User: My target is a DUF4373 domain-containing protein from Prevotellaceae: MVPIIKDKPGYIRPTSFADACTKSSTTLLSVRMQRGLPSLVGWVKGKLIELFTFLGVFDIVTEYQVQMLAARICAKYHYWTTTELDYAFVTIMDGKYGKLFQHKHDDNNTTINPQDIIEALNKYEQDMLAERGRQDDERRRAEEIRKAAEEAKKPLGLEGWKVYCEKNGLDPATHRIQSVDMSQHDVNQVLYKTEEERKMAERKFYRQDRRKEQK

The starting design is a 72-residue minibinder: MLKEIIKKLFPDFSDSVINKMAFDLENNDDERGFHLVFSIITDEYGEENIFKANEKFDALLEAYKKLKEEEQ

The two are predicted to dock like this:
């Protein structure tokens, strides 16, 4: 059994999809690679215990059930950030995707079906990926506006070429145009059947420009 | 050889899939590469075998770390 791992002091849970998708870029896989699977499972386990306590069903789960569910979550949603997963549990507590673990008074037993959690997380994922898409589109649009404003300010003619070369670390005496390695781009297009499939795969693994924003 | 390691760990994967996994690890930083590869592994095994996918991913991660240490 792995120990429960708590949030750092001063951590504030996300309050919206936008907050969840912005607050951290640290993915579950990143935590696993840096600290090992037991550490990631321990953190998810703590979140699940809080969820089951909130839902009033903690006395009927076993530690093994919670740990197995935690391990499954770590595998299925490895590309989610820690704050995106944390907010998923908030939405489940709020009942956004339906009530979980409703009692049937006539059979006198309450059972936990881990599939109910997975189903809620899958519904949450649709809303989470939509928010990632909106943020990526807004960032791309803002970058286009910024580039257009910078282009309008550029000196014309030879002075513009000198400024461009200095900004890009190029020698203005050479007329070299930096090439793009199209081989990686072409391989990705061949390996995905549709452009939508490729875009979805990229959204699952990366937030566009988030590494650049965090550095 | 990374491709040989992948083929040994995933003998039932097609050569196309094995080549994609090797390409992703060779042409990206480790985090990005392993995100792509983990999704390939989970897609190939399917949801019913997700614990097997998890186990095989950890085996790949361990073998990759050993390979990079030997290249030092």
């Amino acid at each position: 059994m792995v120990p429960i791992i708590k949030d750092k002091p001063g951590y504030i849970r996300p309050t919206s999809f936008a907050d969840a998708c912005t607050k951290s870029s640290t993915t579950l896989l990143s935590v696993r690679m840096q600290r090992g699977l037991p550490s990631l499972v321990g953190w998810v386990k703590g979140k699940l215990i809080e969820l089951f306590t909130f839902l009033g069903v903690f006395d009927i789960v076993t530690e093994y059930q919670v740990q197995m569910l935690a391990a499954r979550i770590c595998a299925k949603y490895h590309y989610w950030t820690t704050t995106e997963l944390d907010y998923a549990f908030v939405t489940i507590m709020d009942g956004k995707y339906g009530k979980l673990f409703q009692h049937k008074h006539d059979d006198n037993n309450t059972t936990i079906n881990p599939q109910d959690i997975i189903e809620a997380l899958n519904k949450y994922e649709q809303d989470m990926l939509a928010e990632r898409g909106r943020q990526d589109d807004e960032r791309r649009r803002a970058e286009e506006i910024r580039k257009a404003a910078e282009e309008a300010k550029k000196p014309l003619g030879l002075e513009g070429w000198k400024v461009y070369c200095e900004k890009n670390g190029l020698d203005p005496a050479t007329h070299r145009i930096q090439s793009v390695d199209m081989s990686q781009h072409d391989v990705n297009q061949v390996l995905y059947k549709t452009e939508e499939e490729r875009k979805m795969a990229e959204r699952k693994f990366y937030r566009q420009d988030r590494r650049k924003e965090q550095k | 050889m990374l491709k040989e390691i992948i083929k040994k760990l995933f003998p039932d994967f097609s050569d196309s899939v094995i080549n994609k996994m090797a390409f992703d690890l060779e042409n990206n930083d480790d985090e990005r590469g392993f995100h792509l590869v983990f999704s390939i592994i989970t897609d190939e095994y399917g949801e019913e075998n997700i614990f097997k996918a998890n186990e095989k991913f950890d085996a790949l991660l361990e073998a990759y770390k050993k390979l990079k240490e030997e290249e030092q």

Where does it sit?

Reply: Mainly, binder helices 3 and 4 lie against a largely helical site that includes target L29, R32, M33, M68, R72 and A75, with T27, H78 and Y79 in loops. All the structures and binding effects here are a model's predictions, not measurements.

User: I'm thinking about S39Y with F57P for the binder. Worth it?

Reply: Probably not; binding is predicted to fall sharply. Binder S39 in helix 3 hydrogen-bonds to target H78, and F57 in helix 4 rests on target L29 and R32. The mutant has no reliable placement. Proline may disrupt the helix and tyrosine may be too bulky, but their effects can't be separated.

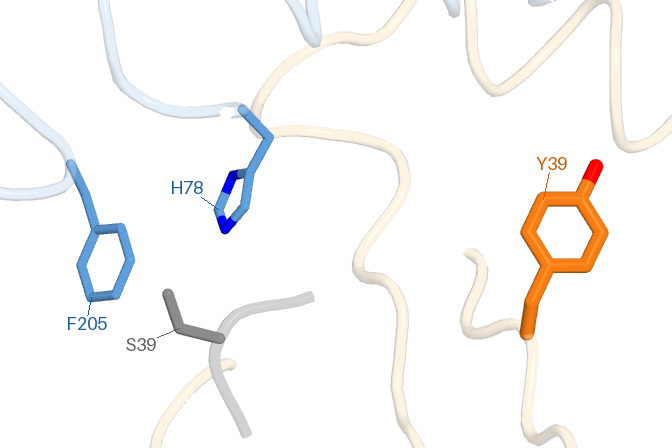
S39Y overlaid on the earlier pose near target H78 and F205, with the old side chain gray, the new one orange and target residues blue. Only one of the repeated predictions is pictured each time, with dashes for its possible hydrogen bonds; some don't hold up in repeat predictions, and the text doesn't count them.

User: Does E31Q weaken the interaction?

Reply: Yes, it is predicted to weaken it. Binder E31 in helix 3 hydrogen-bonds to target S30, and with glutamine the model can't settle on a pose. Since the size is similar, the negative charge may be what matters.

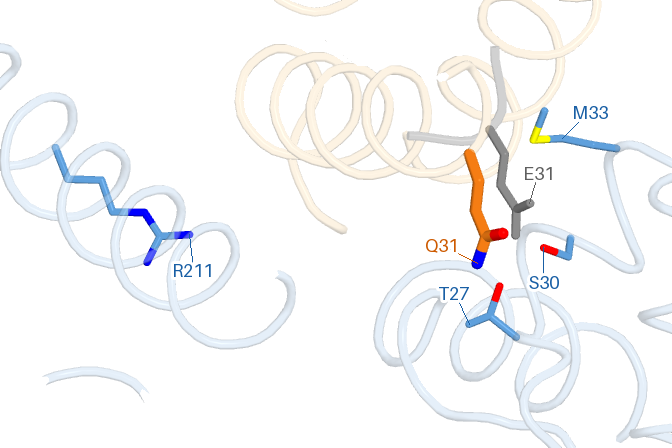
E31Q beside target T27, S30, M33 and R211.

User: Do N54Q and D58Q together give the target a stronger partner?

Reply: No, a much weaker one is predicted. Both helix 4 residues hold target R32, N54 by a hydrogen bond and D58 by a salt bridge. Lengthening one and neutralizing the other may undo that arrangement, though the mutant's pose is too uncertain to tell.

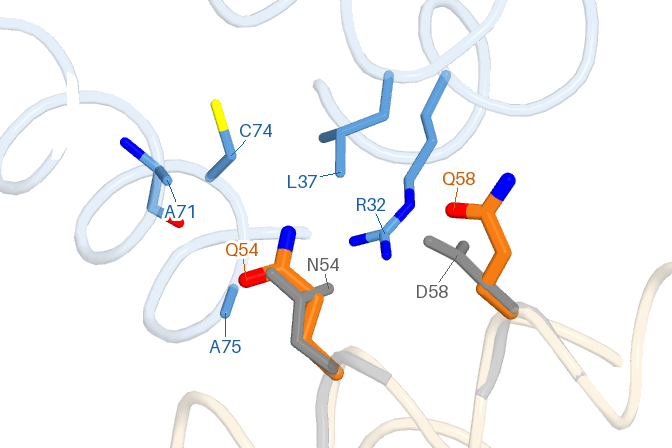
N54Q and D58Q overlaid on the earlier pose, with target R32, L37, A71, C74 and A75.

User: Is D30E with Q72S predicted to strengthen or weaken binding?

Reply: It is predicted to strengthen it, so this mutant becomes the best design so far. In helix 3, binder D30 has no stable contact, while the longer E30 just reaches target M33. Binder position 72, at the chain's end, makes no lasting contact either way, and binder E31 loses its bond to target S30. The added reach may help, but neither swap is tested alone.

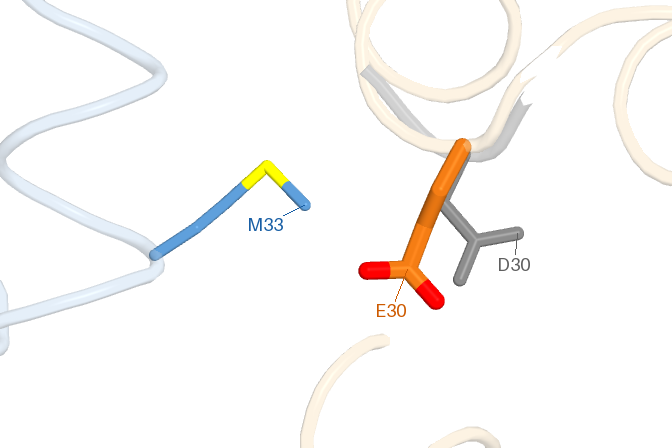
D30E beside target M33.

User: Is E47Q worth adding to that?

Reply: Probably not; predicted binding falls. Binder E47, in a loop, forms salt bridges with target R72 and K76. Glutamine hydrogen-bonds to R72, but a neutral amide probably suits this positive patch less well.

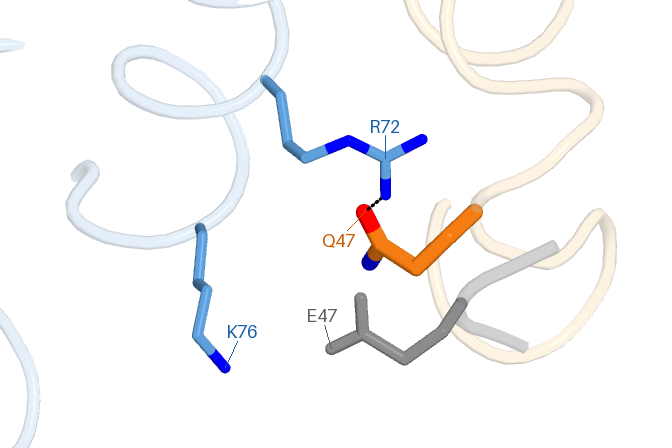
E47Q beside target R72 and K76.

User: Does E31P weaken the interaction?

Reply: Yes, the modelled interaction weakens greatly. Binder E31 now hydrogen-bonds to target T27, and the mutant has no dependable pose. Proline removes the charge, as glutamine does, and may also distort helix 3.

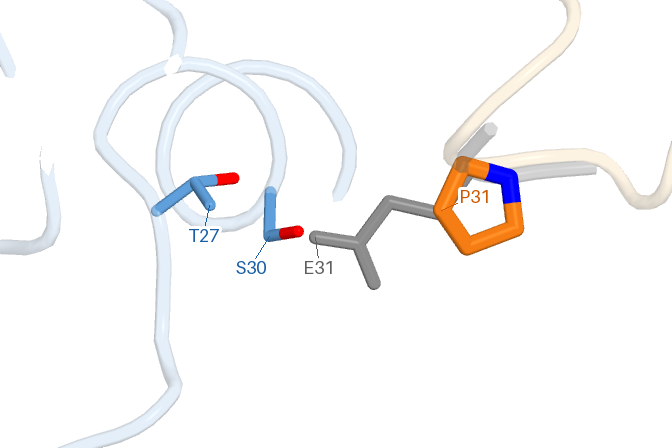
E31P beside target T27 and S30.

User: Could you check whether F34M makes a stronger partner than the best design so far?

Reply: Yes, a stronger one is predicted, and the swap is kept. Both side chains lie against target M33 from helix 3. Flexible methionine may fit there better than a rigid ring, though the contacts alone don't explain the gain.

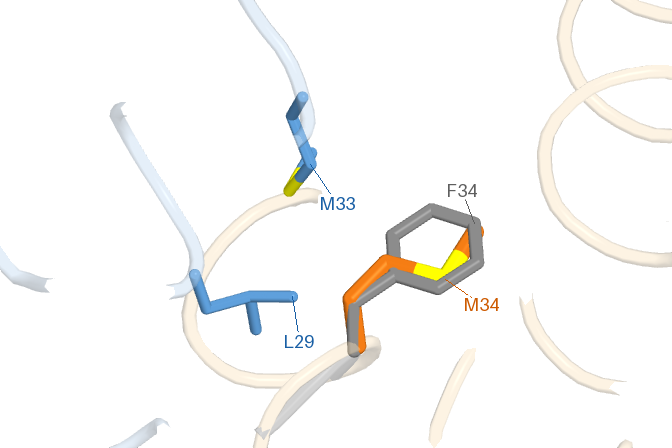
F34M near target L29 and M33, with the old binder overlaid on the new pose.

User: Is H35S expected to strengthen or weaken binding?

Reply: It is expected to weaken it greatly. Binder H35 in helix 3 nestles among target T27, L29, H78 and Y79, hydrogen-bonding to T27 and H78. Serine only grazes L29, H78 and Y79, and the binder shifts. It is probably too small for the space.

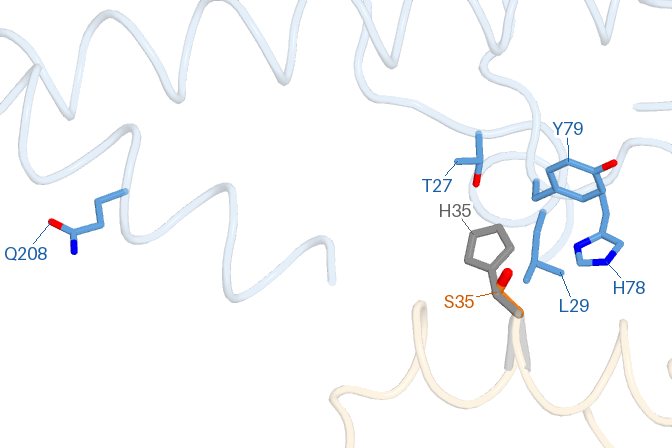
H35S among target T27, L29, H78, Y79 and Q208.

User: What about F23D with E31N? Worth it?

Reply: Probably not; a large drop in binding is predicted. Binder position 23 in helix 2 has no stable contact before or after, and N31 bonds to target S30 in place of T27. The pose moves, and binder E47, I50 and N54 lose contacts with target K76, R72 and A71, respectively. Either swap could be responsible.

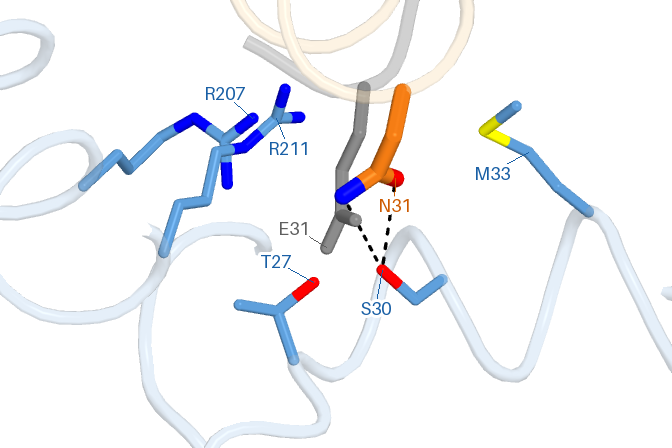
E31N near target T27, S30, M33, R207 and R211.

User: Does D58N weaken the interaction?

Reply: Yes, severely, in the prediction. Binder D58 forms a salt bridge with target R32 and touches L37, whereas the mutant can't be placed with confidence. Asparagine has nearly the same shape, which points to the charge as the important feature.

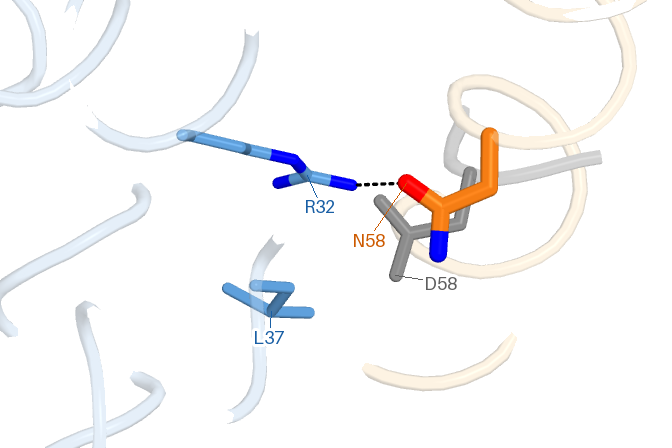
D58N beside target R32 and L37.

User: Would E30G with L61A give the target a stronger partner?

Reply: No, a far weaker one is expected. Binder E30 and L61, from helices 3 and 4, both lean on target M33, and neither small replacement keeps a stable contact. Uncovering M33 is a plausible cause, though each swap's share is unknown.

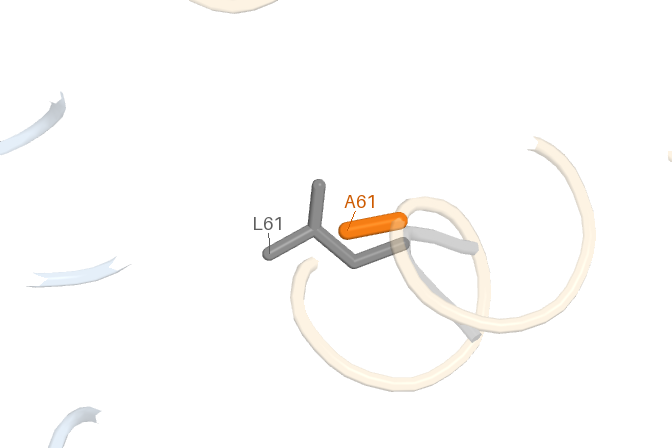
L61A, with the old binder overlaid on the new pose and no target residue near enough to draw.

User: Does E30I with D58N strengthen or weaken predicted binding?

Reply: It weakens predicted binding greatly. Binder E30 touches target M33 and D58 pairs with target R32, but the mutant has no trustworthy pose. D58N alone does similar damage, so this says little about isoleucine.

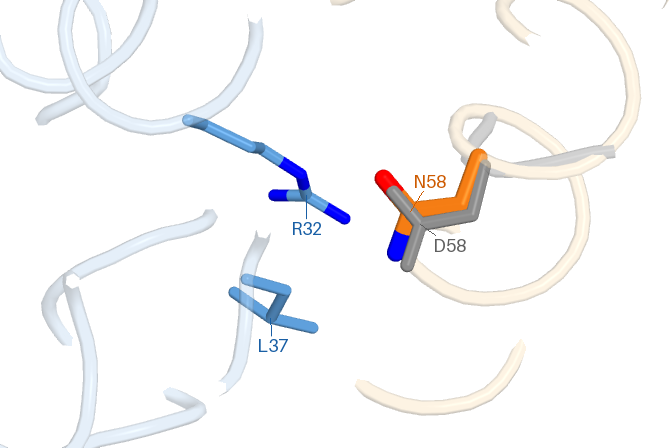
D58N overlaid on the earlier pose, with target R32 and L37.

User: I'm considering I40M with F51R. Worth it?

Reply: Probably not; computed binding falls steeply. Binder F51 in helix 4 lies on target M68, A71 and R72. Arginine loses those contacts, perhaps repelled by R72, while binder position 40 in helix 3 has no stable contact either way. The pose shifts, and binder F38 comes off target R32 as N54 settles against it. Neither swap can be singled out.

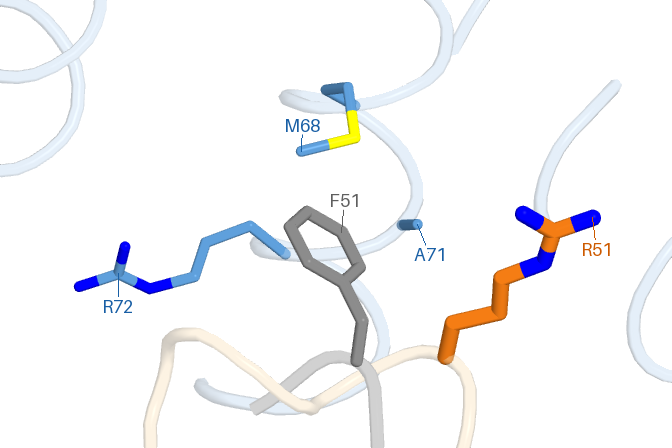
F51R beside target M68, A71 and R72.

User: Does I40V alone weaken the interaction?

Reply: Yes, a much weaker interaction is predicted. Neither residue holds a target contact, yet the binder moves, its E47 loses contacts with target R72 and K76, and its N54 loses a bond to the target A71 backbone. I40 may support the binder's own packing, so I40M could also matter in the previous mutant.

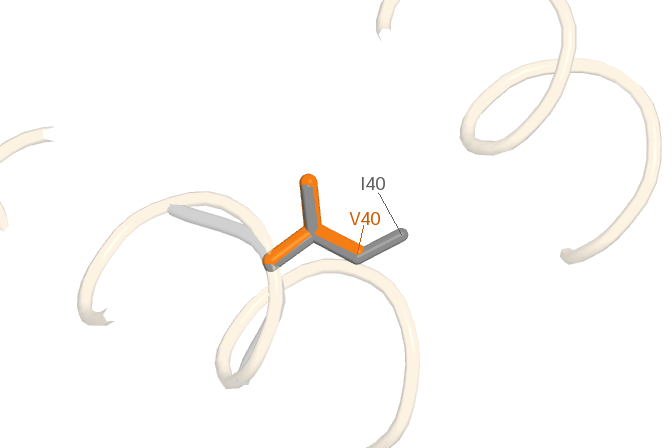
I40V, with the old binder overlaid on the new pose and no target residue near enough to draw.

User: Could you check whether F38L gives the target a stronger partner?

Reply: Yes, the model predicts a stronger one, and the swap carries forward. Binder F38 in helix 3 touches target R32, A75 and H78, while leucine keeps only H78. Elsewhere, binder E47, F51 and N54 gain packing against target R72, Y64 and L37, respectively, although E47 loses its backbone bond to R72 and its packing on K76. The smaller side chain may let its neighbors settle closer.

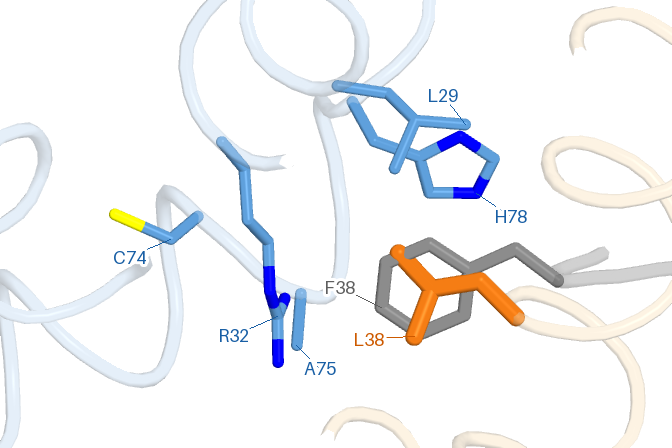
F38L among target L29, R32, C74, A75 and H78.

User: Is H35Y predicted to strengthen or weaken binding?

Reply: It is predicted to weaken it sharply. Binder H35 sits among target T27, L29, H78 and Y79, bonded to H78, and tyrosine leaves the pose unresolved. Taken with serine, this suggests the pocket needs histidine's particular size and hydrogen bonding.

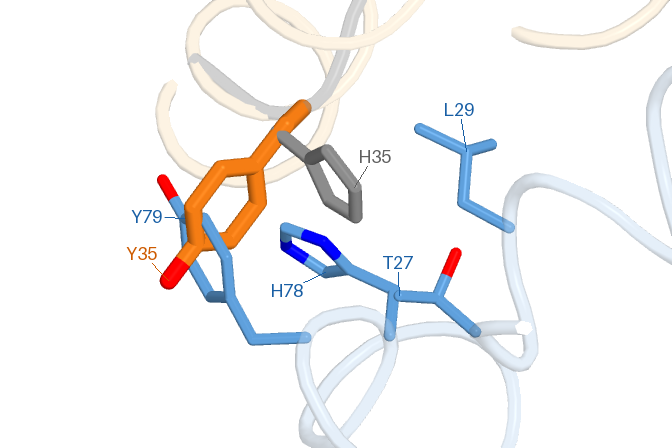
H35Y overlaid on the earlier pose, with target T27, L29, H78 and Y79.

User: Is F57M worth making?

Reply: Probably not; binding is expected to fall. Binder F57 covers target L29 and R32, whereas methionine covers R32 and A75. Binder M34, L38 and L61 pick up target L29, but M34 leaves target M33 and F51 leaves target Y64. The ring may keep this packing better organized.

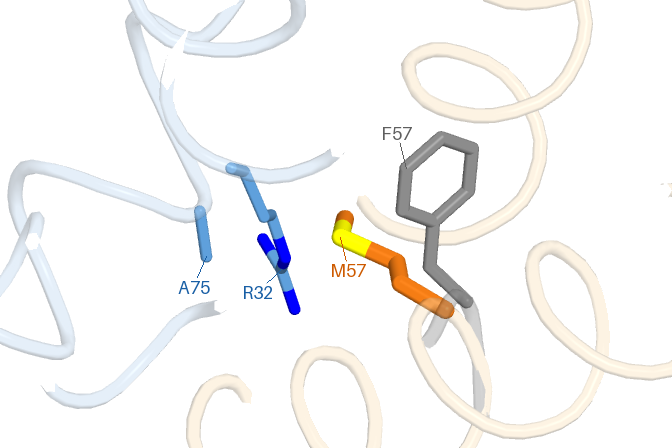
F57M near target R32 and A75, with the old binder overlaid on the new pose.

User: Does N54A weaken the interaction?

Reply: Yes, the predicted loss is large. Binder N54 hydrogen-bonds to target R32 and the A71 backbone, and touches L37. Alanine keeps only a backbone bond with R32, and binder S39 loses its bond to target H78. The amide seems to tie both stretches of the site together.

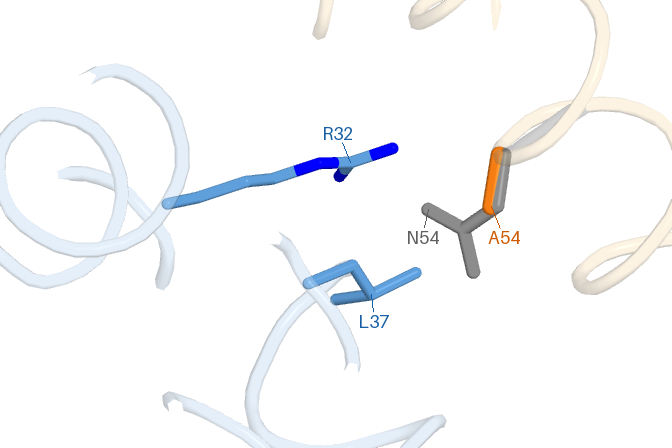
N54A near target R32 and L37, with the old binder overlaid on the new pose.

User: Which design comes out best overall?

Reply: The one carrying D30E, F34M, F38L and Q72S, which has a confidently modelled interface and is predicted to bind far better than the start: MLKEIIKKLFPDFSDSVINKMAFDLENNDEERGMHLVLSIITDEYGEENIFKANEKFDALLEAYKKLKEEES

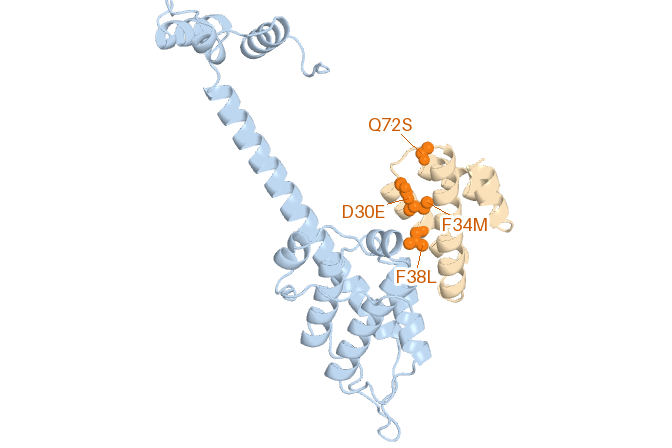
The final complex, with the target pale blue, the binder pale orange and side chains that differ from the start as orange spheres.

User: So what does this target want from a binder?

Reply: The predictions favor a polar grip on target R32, from asparagine at binder position 54 and a negative charge at 58. They also favor histidine at 35 beside target H78, and glutamates at 31 and 47, facing target T27 and R72.

Around these, they prefer closely fitted hydrophobic side chains: methionine at binder 34 and leucine at 38 over phenylalanine, but phenylalanine over methionine at 57. Binder E30 and L61 cover target M33, F51 lies on target Y64, M68 and A71, and S39 bonds to target H78, though these positions are only changed in paired swaps.

The predictions argue against neutralizing binder E31, E47 or D58, resizing H35, trimming N54 or putting proline in the interface helices. They also favor keeping binder I40, which seems to matter even without a stable target contact.